# Nanobody variants against a rhodanese-like protein

The target is a rhodanese-like domain-containing protein from Eubacteriales.

Target sequence: MTGYRQTLYATISFQELEQWMDQEVPMKIIDLRDASSYAASHFTGAINLPYEEMDDWLTDLPWGETLVFYCSRGSTSMMVCNRLSTAGYMVVNVAGGYTFYKGRYTERMND

Starting nanobody, numbered sequentially along the chain: QVQLVESGGGLVQAGGTLKLSCAASGSSISTYIMAWYRQAPGKQRELVASITVSGGTNYADSVKGRFTISKDNAENTLYLRMNSLKPEDTAVYYCKALYITSSDIEEYWGQGTQVTVSS

Structure prediction before any mutation:
Amino acid sequence: MTGYRQTLYATISFQELEQWMDQEVPMKIIDLRDASSYAASHFTGAINLPYEEMDDWLTDLPWGETLVFYCSRGSTSMMVCNRLSTAGYMVVNVAGGYTFYKGRYTERMND
Amino acid sequence: QVQLVESGGGLVQAGGTLKLSCAASGSSISTYIMAWYRQAPGKQRELVASITVSGGTNYADSVKGRFTISKDNAENTLYLRMNSLKPEDTAVYYCKALYITSSDIEEYWGQGTQVTVSS
Repeated sequence: MTGYRQTLYATISFQELEQWMDQEVPMKIIDLRDASSYAASHFTGAINLPYEEMDDWLTDLPWGETLVFYCSRGSTSMMVCNRLSTAGYMVVNVAGGYTFYKGRYTERMND
Repeated sequence: QVQLVESGGGLVQAGGTLKLSCAASGSSISTYIMAWYRQAPGKQRELVASITVSGGTNYADSVKGRFTISKDNAENTLYLRMNSLKPEDTAVYYCKALYITSSDIEEYWGQGTQVTVSS
């Protein structure tokens, strides 16, 4: 328990994430919501890694890249970022969740 | 639970090639995310290359195209092939193994092997 790493991670708004998209910041955007929510609407370029399946995708999560997480309301992505930052991943939490996002960067799965 | 021992470092002229090995014992590396890090004197340790459980690789921009990470599950060994070496690649190179689930984090490091690239 002693000697753990500082678990700080950056938290940004969806407005800030839009600016990162405009600037082509290298990142991988991850949607933690269930597949049906993702299929209906998600942030442009996000991949779907549902939180409930975390043990299935953790071992393939890209190491050494900036990983940006969002969920429906913001609490699940905070928990994931806390866990992953402890393991040494470079992670960013998007505050507030996707539920009320009405900005420029939306897409849906090809039907 | 896993022990990591690096080898293959040494002195090489710029433009040369080295192949580092990281022999693992105690557990199979097939379930670990594996990585190479390096640390030059007075600098922070930095990621060089990584390989995920299913084989996805990632490289630092400074080594992309020159270095290749690979693992051999049968030999339980991680490799780093370093081509076109530059003086800026001079560092101690460390092997890392990471086991991670939603509830557990286990991190293991080797002792390091020195790589020195002369001009």

Every structure and effect described here comes from a computer prediction rather than a measurement.

## 1. T101Y

Problem: Binder T101, in CDR3, only grazes target D55, L58 and R83. Hypothetically, would T101Y make predicted binding worse or better?

Solution: Much worse. No reliable pose emerges, perhaps because the ring has no room against the target's helices. The starting design remains the current lead.

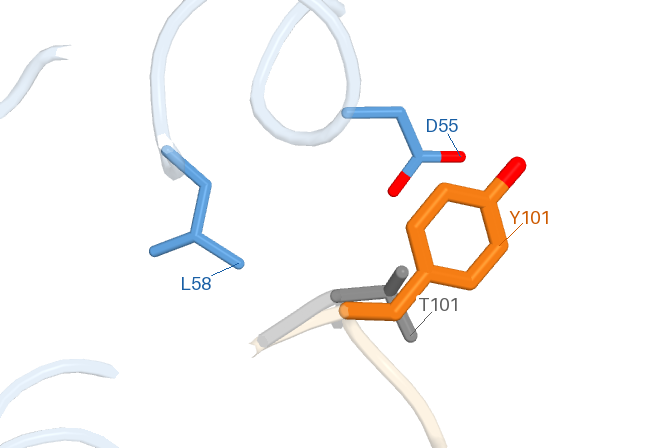
T101Y near target D55 and L58, with the old side chain gray, the new one orange and target residues blue. Dashes in these pictures mark polar contacts in a single prediction; a bond that most other predictions lack is treated as absent in the text.

## 2. T52N

Problem: T52, in CDR2, rests against target D60. If T52N were adopted, would it be worth keeping?

Solution: No, predicted binding declines. N52 only brushes target T59, D60 and L61, and binder V53 loses its backbone hydrogen bond to T59. Threonine's compact shape probably helps seat this loop.

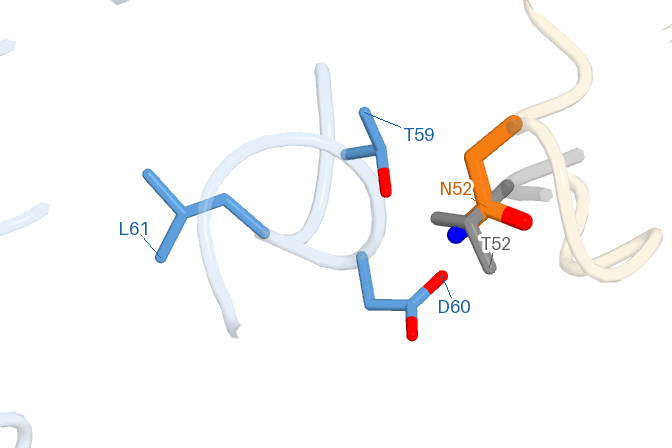
T52N with target T59, D60 and L61.

## 3. S54G/D104E

Problem: S54, in CDR2, hydrogen-bonds to target D60 through backbone and side chain, while D104, in CDR3, has no steady contact. Claim: S54G/D104E improves on the current lead. Agree or disagree?

Solution: Agree, it is predicted to bind better and becomes the current lead. G54 keeps the backbone bond to D60, and the E104 backbone gains one to target R83. Either substitution could be responsible.

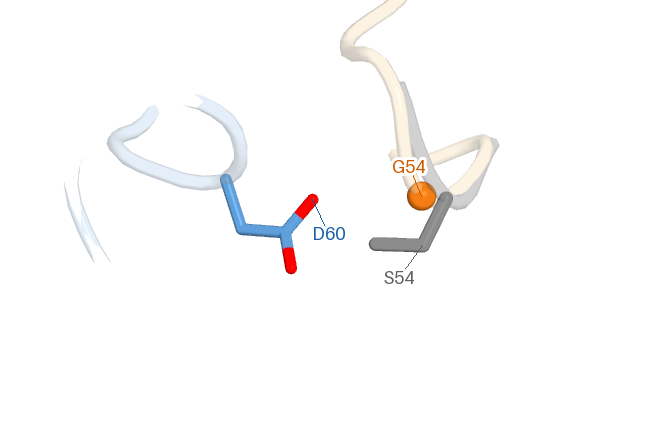
S54G beside target D60.

## 4. G54P/S102A

Problem: G54 bonds to target D60. S102, in CDR3, bonds to target D55 and R83 through its backbone, and to D55 through its hydroxyl. Suppose G54P/S102A were introduced. What would happen to binding?

Solution: It is predicted to weaken. Proline lacks a backbone NH and merely leans on D60, while A102 keeps only the backbone bonds. Either lost hydrogen bond might matter.

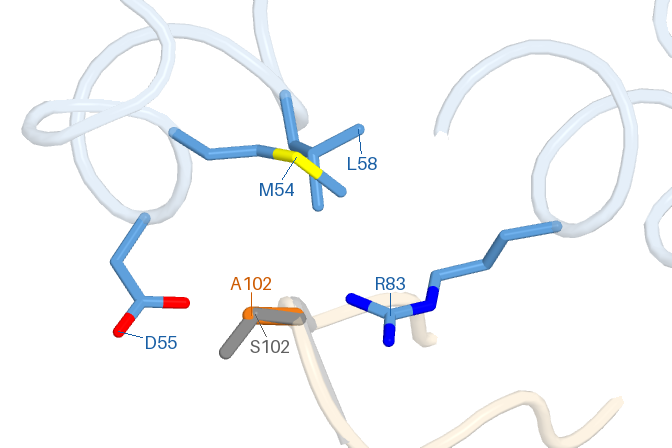
S102A with target M54, D55, L58 and R83.

## 5. V53R

Problem: V53, in CDR2, lies against target T59, and their backbones share a hydrogen bond. Would V53R make predicted binding worse or better?

Solution: Much worse. R53 still touches T59, but the backbone bond disappears, and a new bond from binder N58 to target G64 does not compensate. The long, charged side chain may displace the loop.

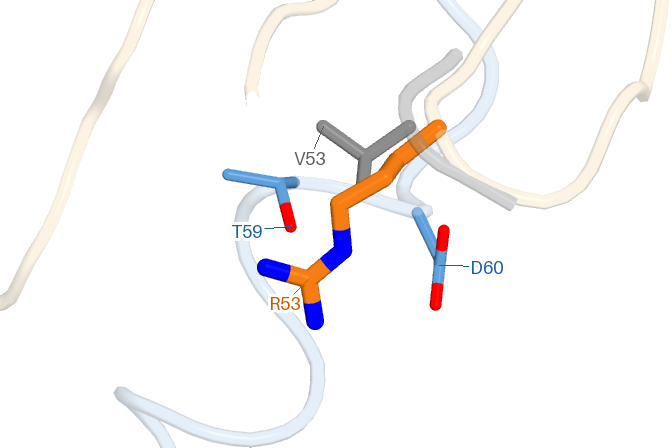
V53R with target T59 and D60.

## 6. I100S

Problem: I100, in CDR3, sits against L58 on a target helix. Would I100S be worth keeping?

Solution: No, predicted binding falls sharply, with no dependable pose. Small, polar serine probably cannot replace the hydrophobic contact between isoleucine and leucine.

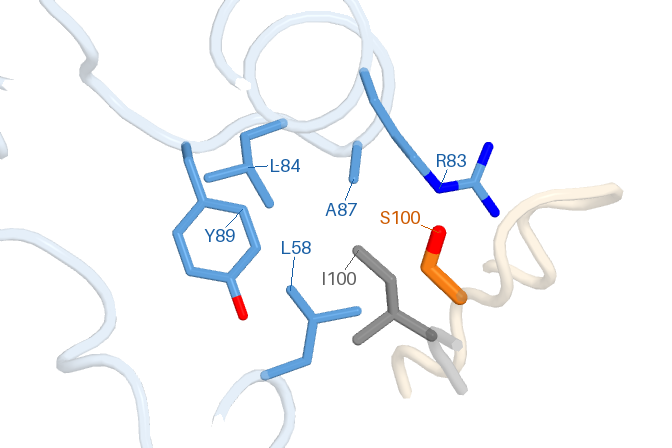
I100S laid onto the earlier design's pose, with target L58, R83, L84, A87 and Y89.

## 7. L98Y

Problem: L98, in CDR3, contacts W63 in a target loop. Claim: the L98Y variant binds better than the current lead. Agree or disagree?

Solution: Disagree; it is predicted to bind far worse, and the model cannot place it confidently. The space beside the tryptophan may suit leucine but not a longer, rigid ring.

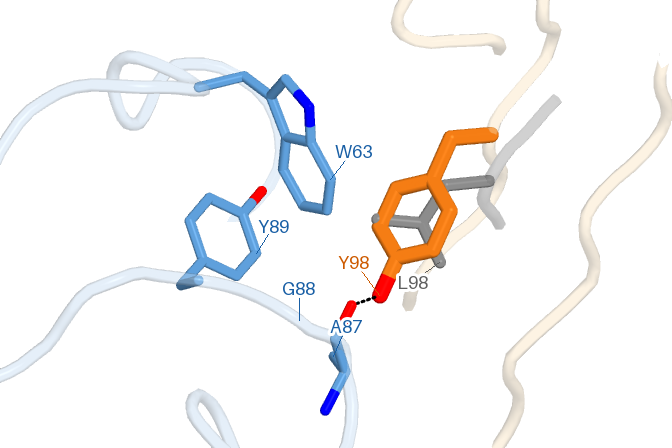
L98Y with target W63, A87, G88 and Y89.

## 8. G54N/N58F

Problem: In CDR2, G54 bonds to target D60, and N58 to the backbone of target W63. What would happen to binding with G54N/N58F?

Solution: Little change is predicted, so the current lead stands. N54 adds packing and a side-chain bond to D60, while F58 trades its hydrogen bond for contact with target W63, G64 and E65. The substitutions could each be neutral, or could cancel.

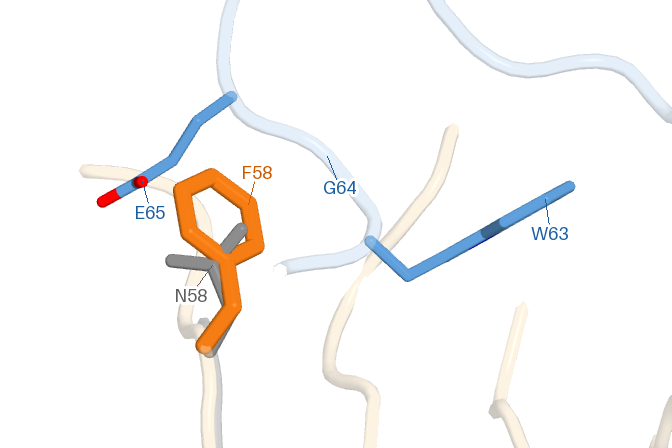
N58F with target W63, G64 and E65.

## 9. I33Y/I105W

Problem: I33, in CDR1, touches target T59, and I105, in CDR3, lies on target R83, T86 and A87. Hypothetically, would I33Y/I105W make predicted binding worse or better?

Solution: Much worse, and no trustworthy pose remains. Both substitutions put large rings against target helices, and either could crowd the interface.

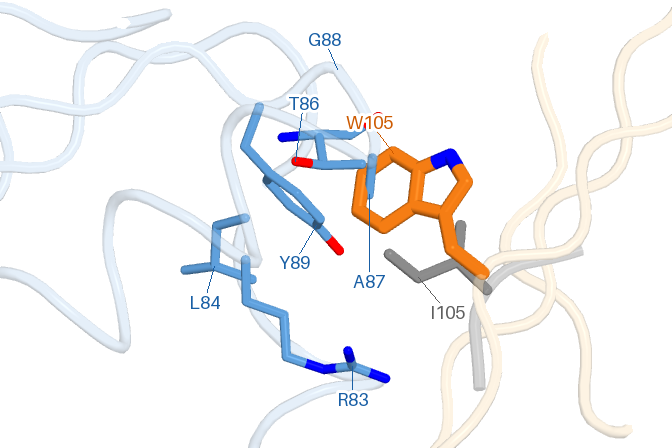
I105W laid onto the earlier design's pose, with target R83, L84, T86, A87, G88 and Y89.

## 10. I33P

Problem: I33 still rests on target T59. If I33P were adopted, would it be worth keeping?

Solution: Yes, predicted binding improves, making this the current lead. P33 touches both T59 and target W63, and binder A35, Y37 and N58 gain packing against W63, although I105 leaves target T86. Compact proline may let the tryptophan settle closer.

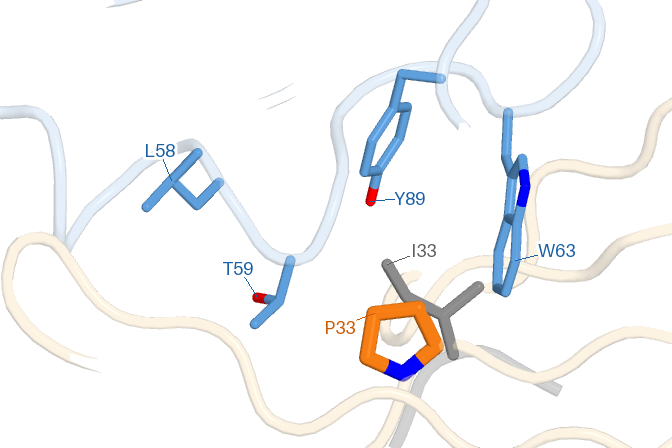
I33P with target L58, T59, W63 and Y89.

## 11. T52H/K96F

Problem: T52 contacts target D60. K96, in CDR3, lies along target W63 and hydrogen-bonds to the backbone of target A87. Claim: T52H/K96F beats the current lead. Agree or disagree?

Solution: Disagree; predicted binding is far worse, without a credible pose. Histidine may fit position 52 poorly, as asparagine seems to, and phenylalanine cannot make lysine's hydrogen bond. Their effects cannot be separated.

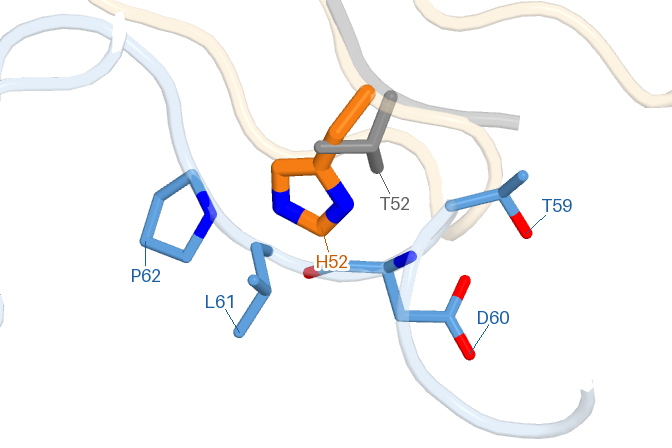
T52H with target T59, D60, L61 and P62.

## 12. A35D

Problem: A35, in CDR1, sits against target W63. Suppose A35D were introduced. What would happen to binding?

Solution: It is predicted to weaken greatly. D35 hardly reaches W63, binder P33 loses contact with it, and framework Y37 loses both packing and a hydrogen bond to it. Small gains in CDR3 do not compensate. A larger, charged group probably disrupts the tryptophan's largely nonpolar pocket.

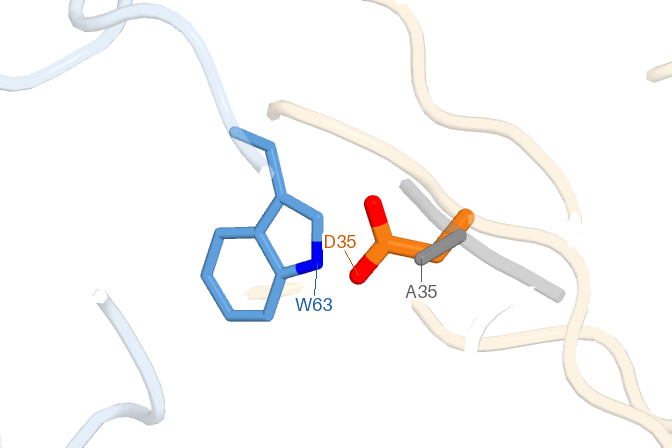
A35D beside target W63.

## 13. T101I

Problem: In the current lead, the T101 backbone hydrogen-bonds to target R83. Would T101I make predicted binding worse or better?

Solution: Much worse. I101 loses that bond and only skims target D55. Binder S102 loses bonds to D55 and R83, and I105 shifts from R83 to target L58. As with tyrosine, a larger side chain seems to disturb CDR3.

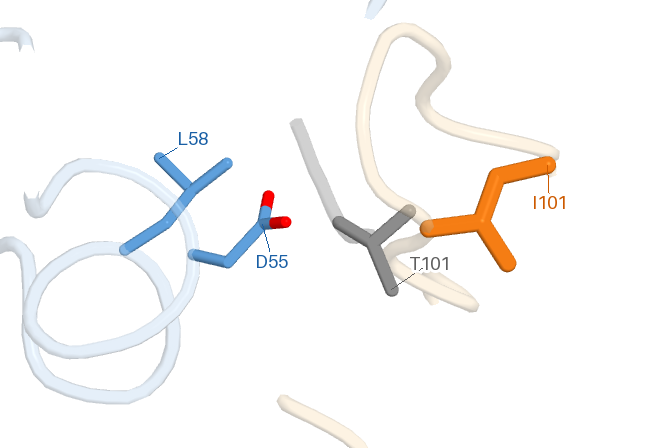
T101I with target D55 and L58.

## 14. V53K/N58K

Problem: V53 touches and bonds to target T59. N58 bonds to the target W63 backbone and contacts W63 and E65. Would V53K/N58K be worth keeping?

Solution: No, predicted binding declines steeply. K53 retains its T59 contacts and K58 forms a salt bridge with E65, but the pose shifts, and binder P33 and Y37 lose hold of W63. The salt bridge apparently cannot offset that loss, which either lysine might cause.

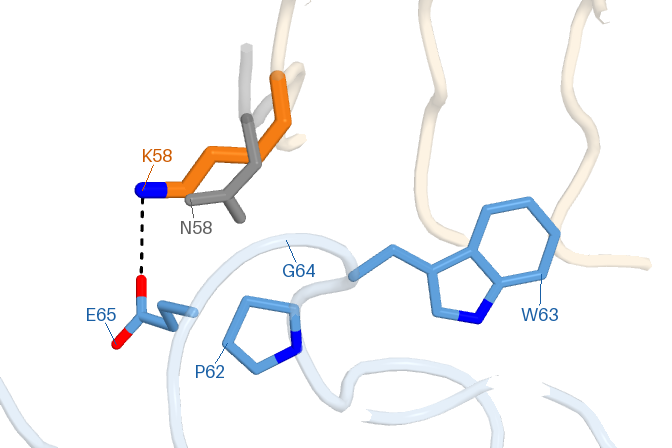
N58K with target P62, W63, G64 and E65.

## 15. I100W

Problem: I100 rests on target L58. Claim: the I100W variant is a better binder than the current lead. Agree or disagree?

Solution: Disagree; it is predicted to bind far worse. W100 keeps L58 and also reaches target L84 and A87, so the contacts do not explain the drop. Alongside the serine result, this suggests a need for a medium-sized hydrophobic residue.

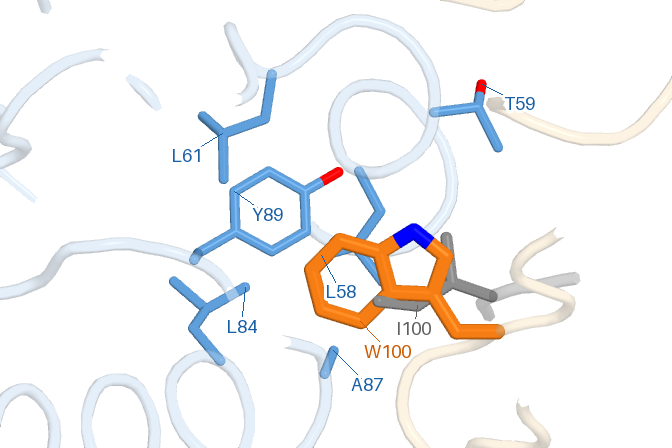
I100W with target L58, T59, L61, L84, A87 and Y89.

## 16. N58Y

Problem: Binder N58 contacts target W63 and E65 and bonds to the W63 backbone. What would happen to binding with N58Y?

Solution: It is predicted to improve, and this variant becomes the current lead. Y58 gives up the hydrogen bond and lies across target W63, G64 and E65, probably covering that loop better. Phenylalanine makes the same contacts without a gain in variant 8, but it comes with G54N and lacks P33, so the hydroxyl's role is unresolved.

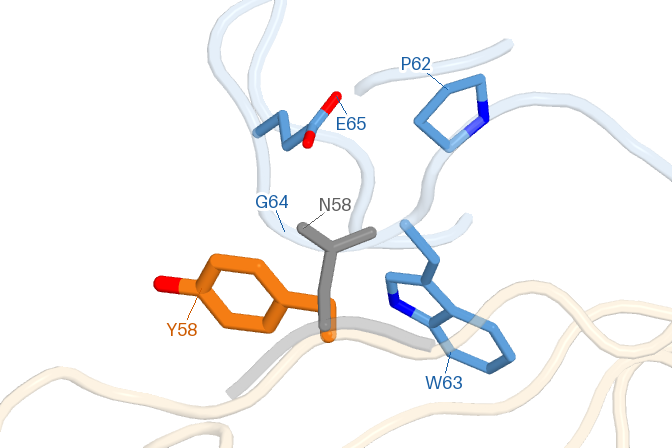
N58Y with target P62, W63, G64 and E65.

## 17. S102N

Problem: S102 touches target M54, makes backbone bonds to target D55 and R83, and bonds to D55 through its hydroxyl. Hypothetically, would S102N make predicted binding worse or better?

Solution: Neither, so serine stays. N102 keeps only the backbone bonds, suggesting that these matter more than the side chain. That hints, without proof, that G54P causes the decline in variant 4.

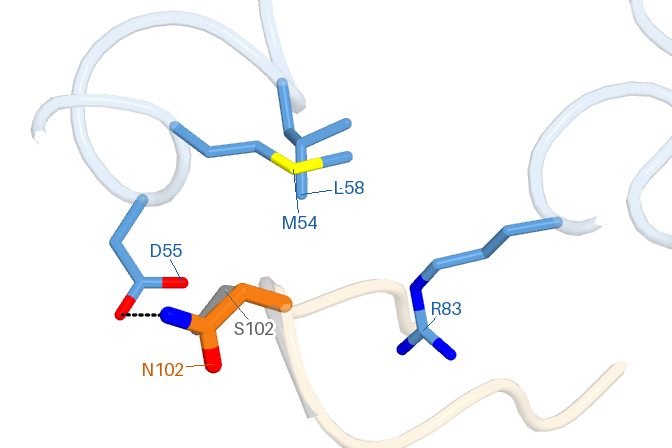
S102N with target M54, D55, L58 and R83.

## 18. P33L/I105L

Problem: P33 contacts target T59 and W63, and I105 contacts target R83 and A87. If P33L/I105L were adopted, would it be worth keeping?

Solution: No, predicted binding drops markedly. L33 keeps both contacts and the binder E104 backbone gains a bond to R83, but L105 leaves R83 and binder Y37 loses its hydrogen bond to W63. Shape seems to matter beyond hydrophobicity, though neither substitution is isolated.

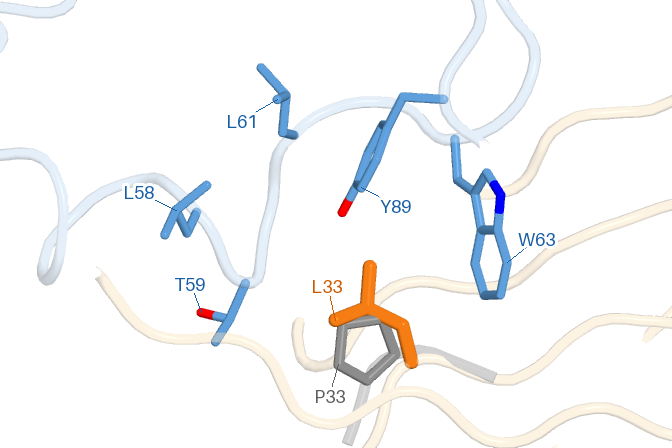
P33L with target L58, T59, L61, W63 and Y89.

## 19. A35L

Problem: A35 lies against target W63. Claim: A35L improves on the current lead. Agree or disagree?

Solution: Disagree; it is predicted to bind worse. L35 touches W63, but binder Y37 loses its packing and hydrogen bond there, and binder S50 loses its bond to the W63 backbone. Leucine is gentler than aspartate, yet both seem too big for this site.

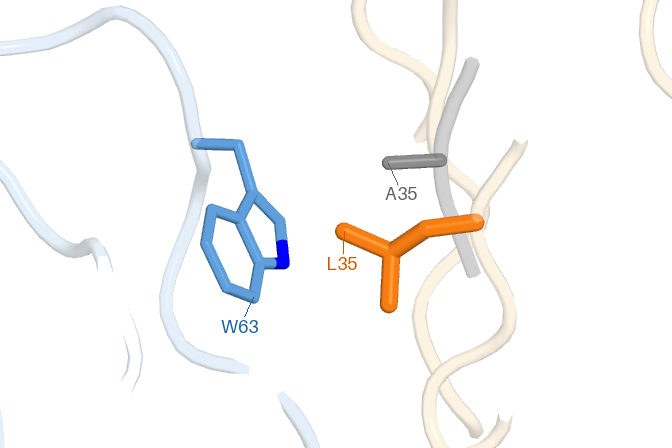
A35L beside target W63.

## What this target wants from a binder

The best design carries I33P/S54G/N58Y/D104E. It is predicted to bind far better than the starting nanobody, with a confidently modelled interface.

Final sequence: QVQLVESGGGLVQAGGTLKLSCAASGSSISTYPMAWYRQAPGKQRELVASITVGGGTYYADSVKGRFTISKDNAENTLYLRMNSLKPEDTAVYYCKALYITSSEIEEYWGQGTQVTVSS

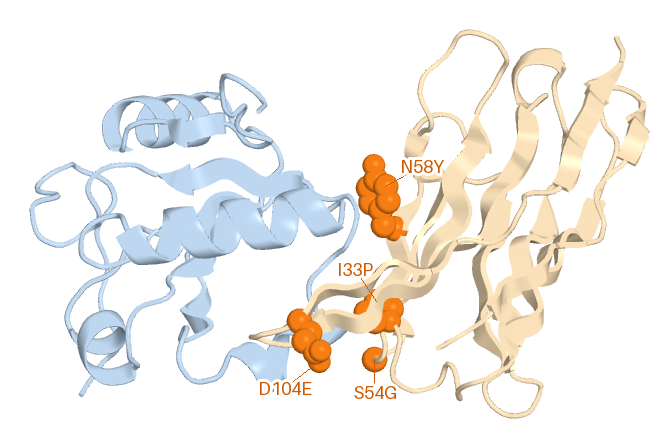
The final complex, with the target pale blue, the binder pale orange and side chains that differ from the start as orange spheres.

Above all, the predictions favor a snug pocket for target W63. On the binder, that means compact P33, small A35, hydrogen bonds from Y37 and S50, packing from L47, K96 and L98, and aromatic Y58 over the adjoining target loop.

Along the target's helices, they favor modest side chains and backbone hydrogen bonds. Binder T52, V53 and G54 meet target T59 and D60. In CDR3, medium-sized, hydrophobic I100 and I105 cover target L58, R83 and A87, position 101 prefers threonine to larger residues, and position 102 accepts serine or asparagine while its backbone holds target D55 and R83.

The predictions argue against added bulk at binder positions 35, 98, 100 and 101, serine at 100, aspartate at 35, asparagine at 52 and arginine at 53. They do not reward extra contacts that come at the cost of the W63 pocket.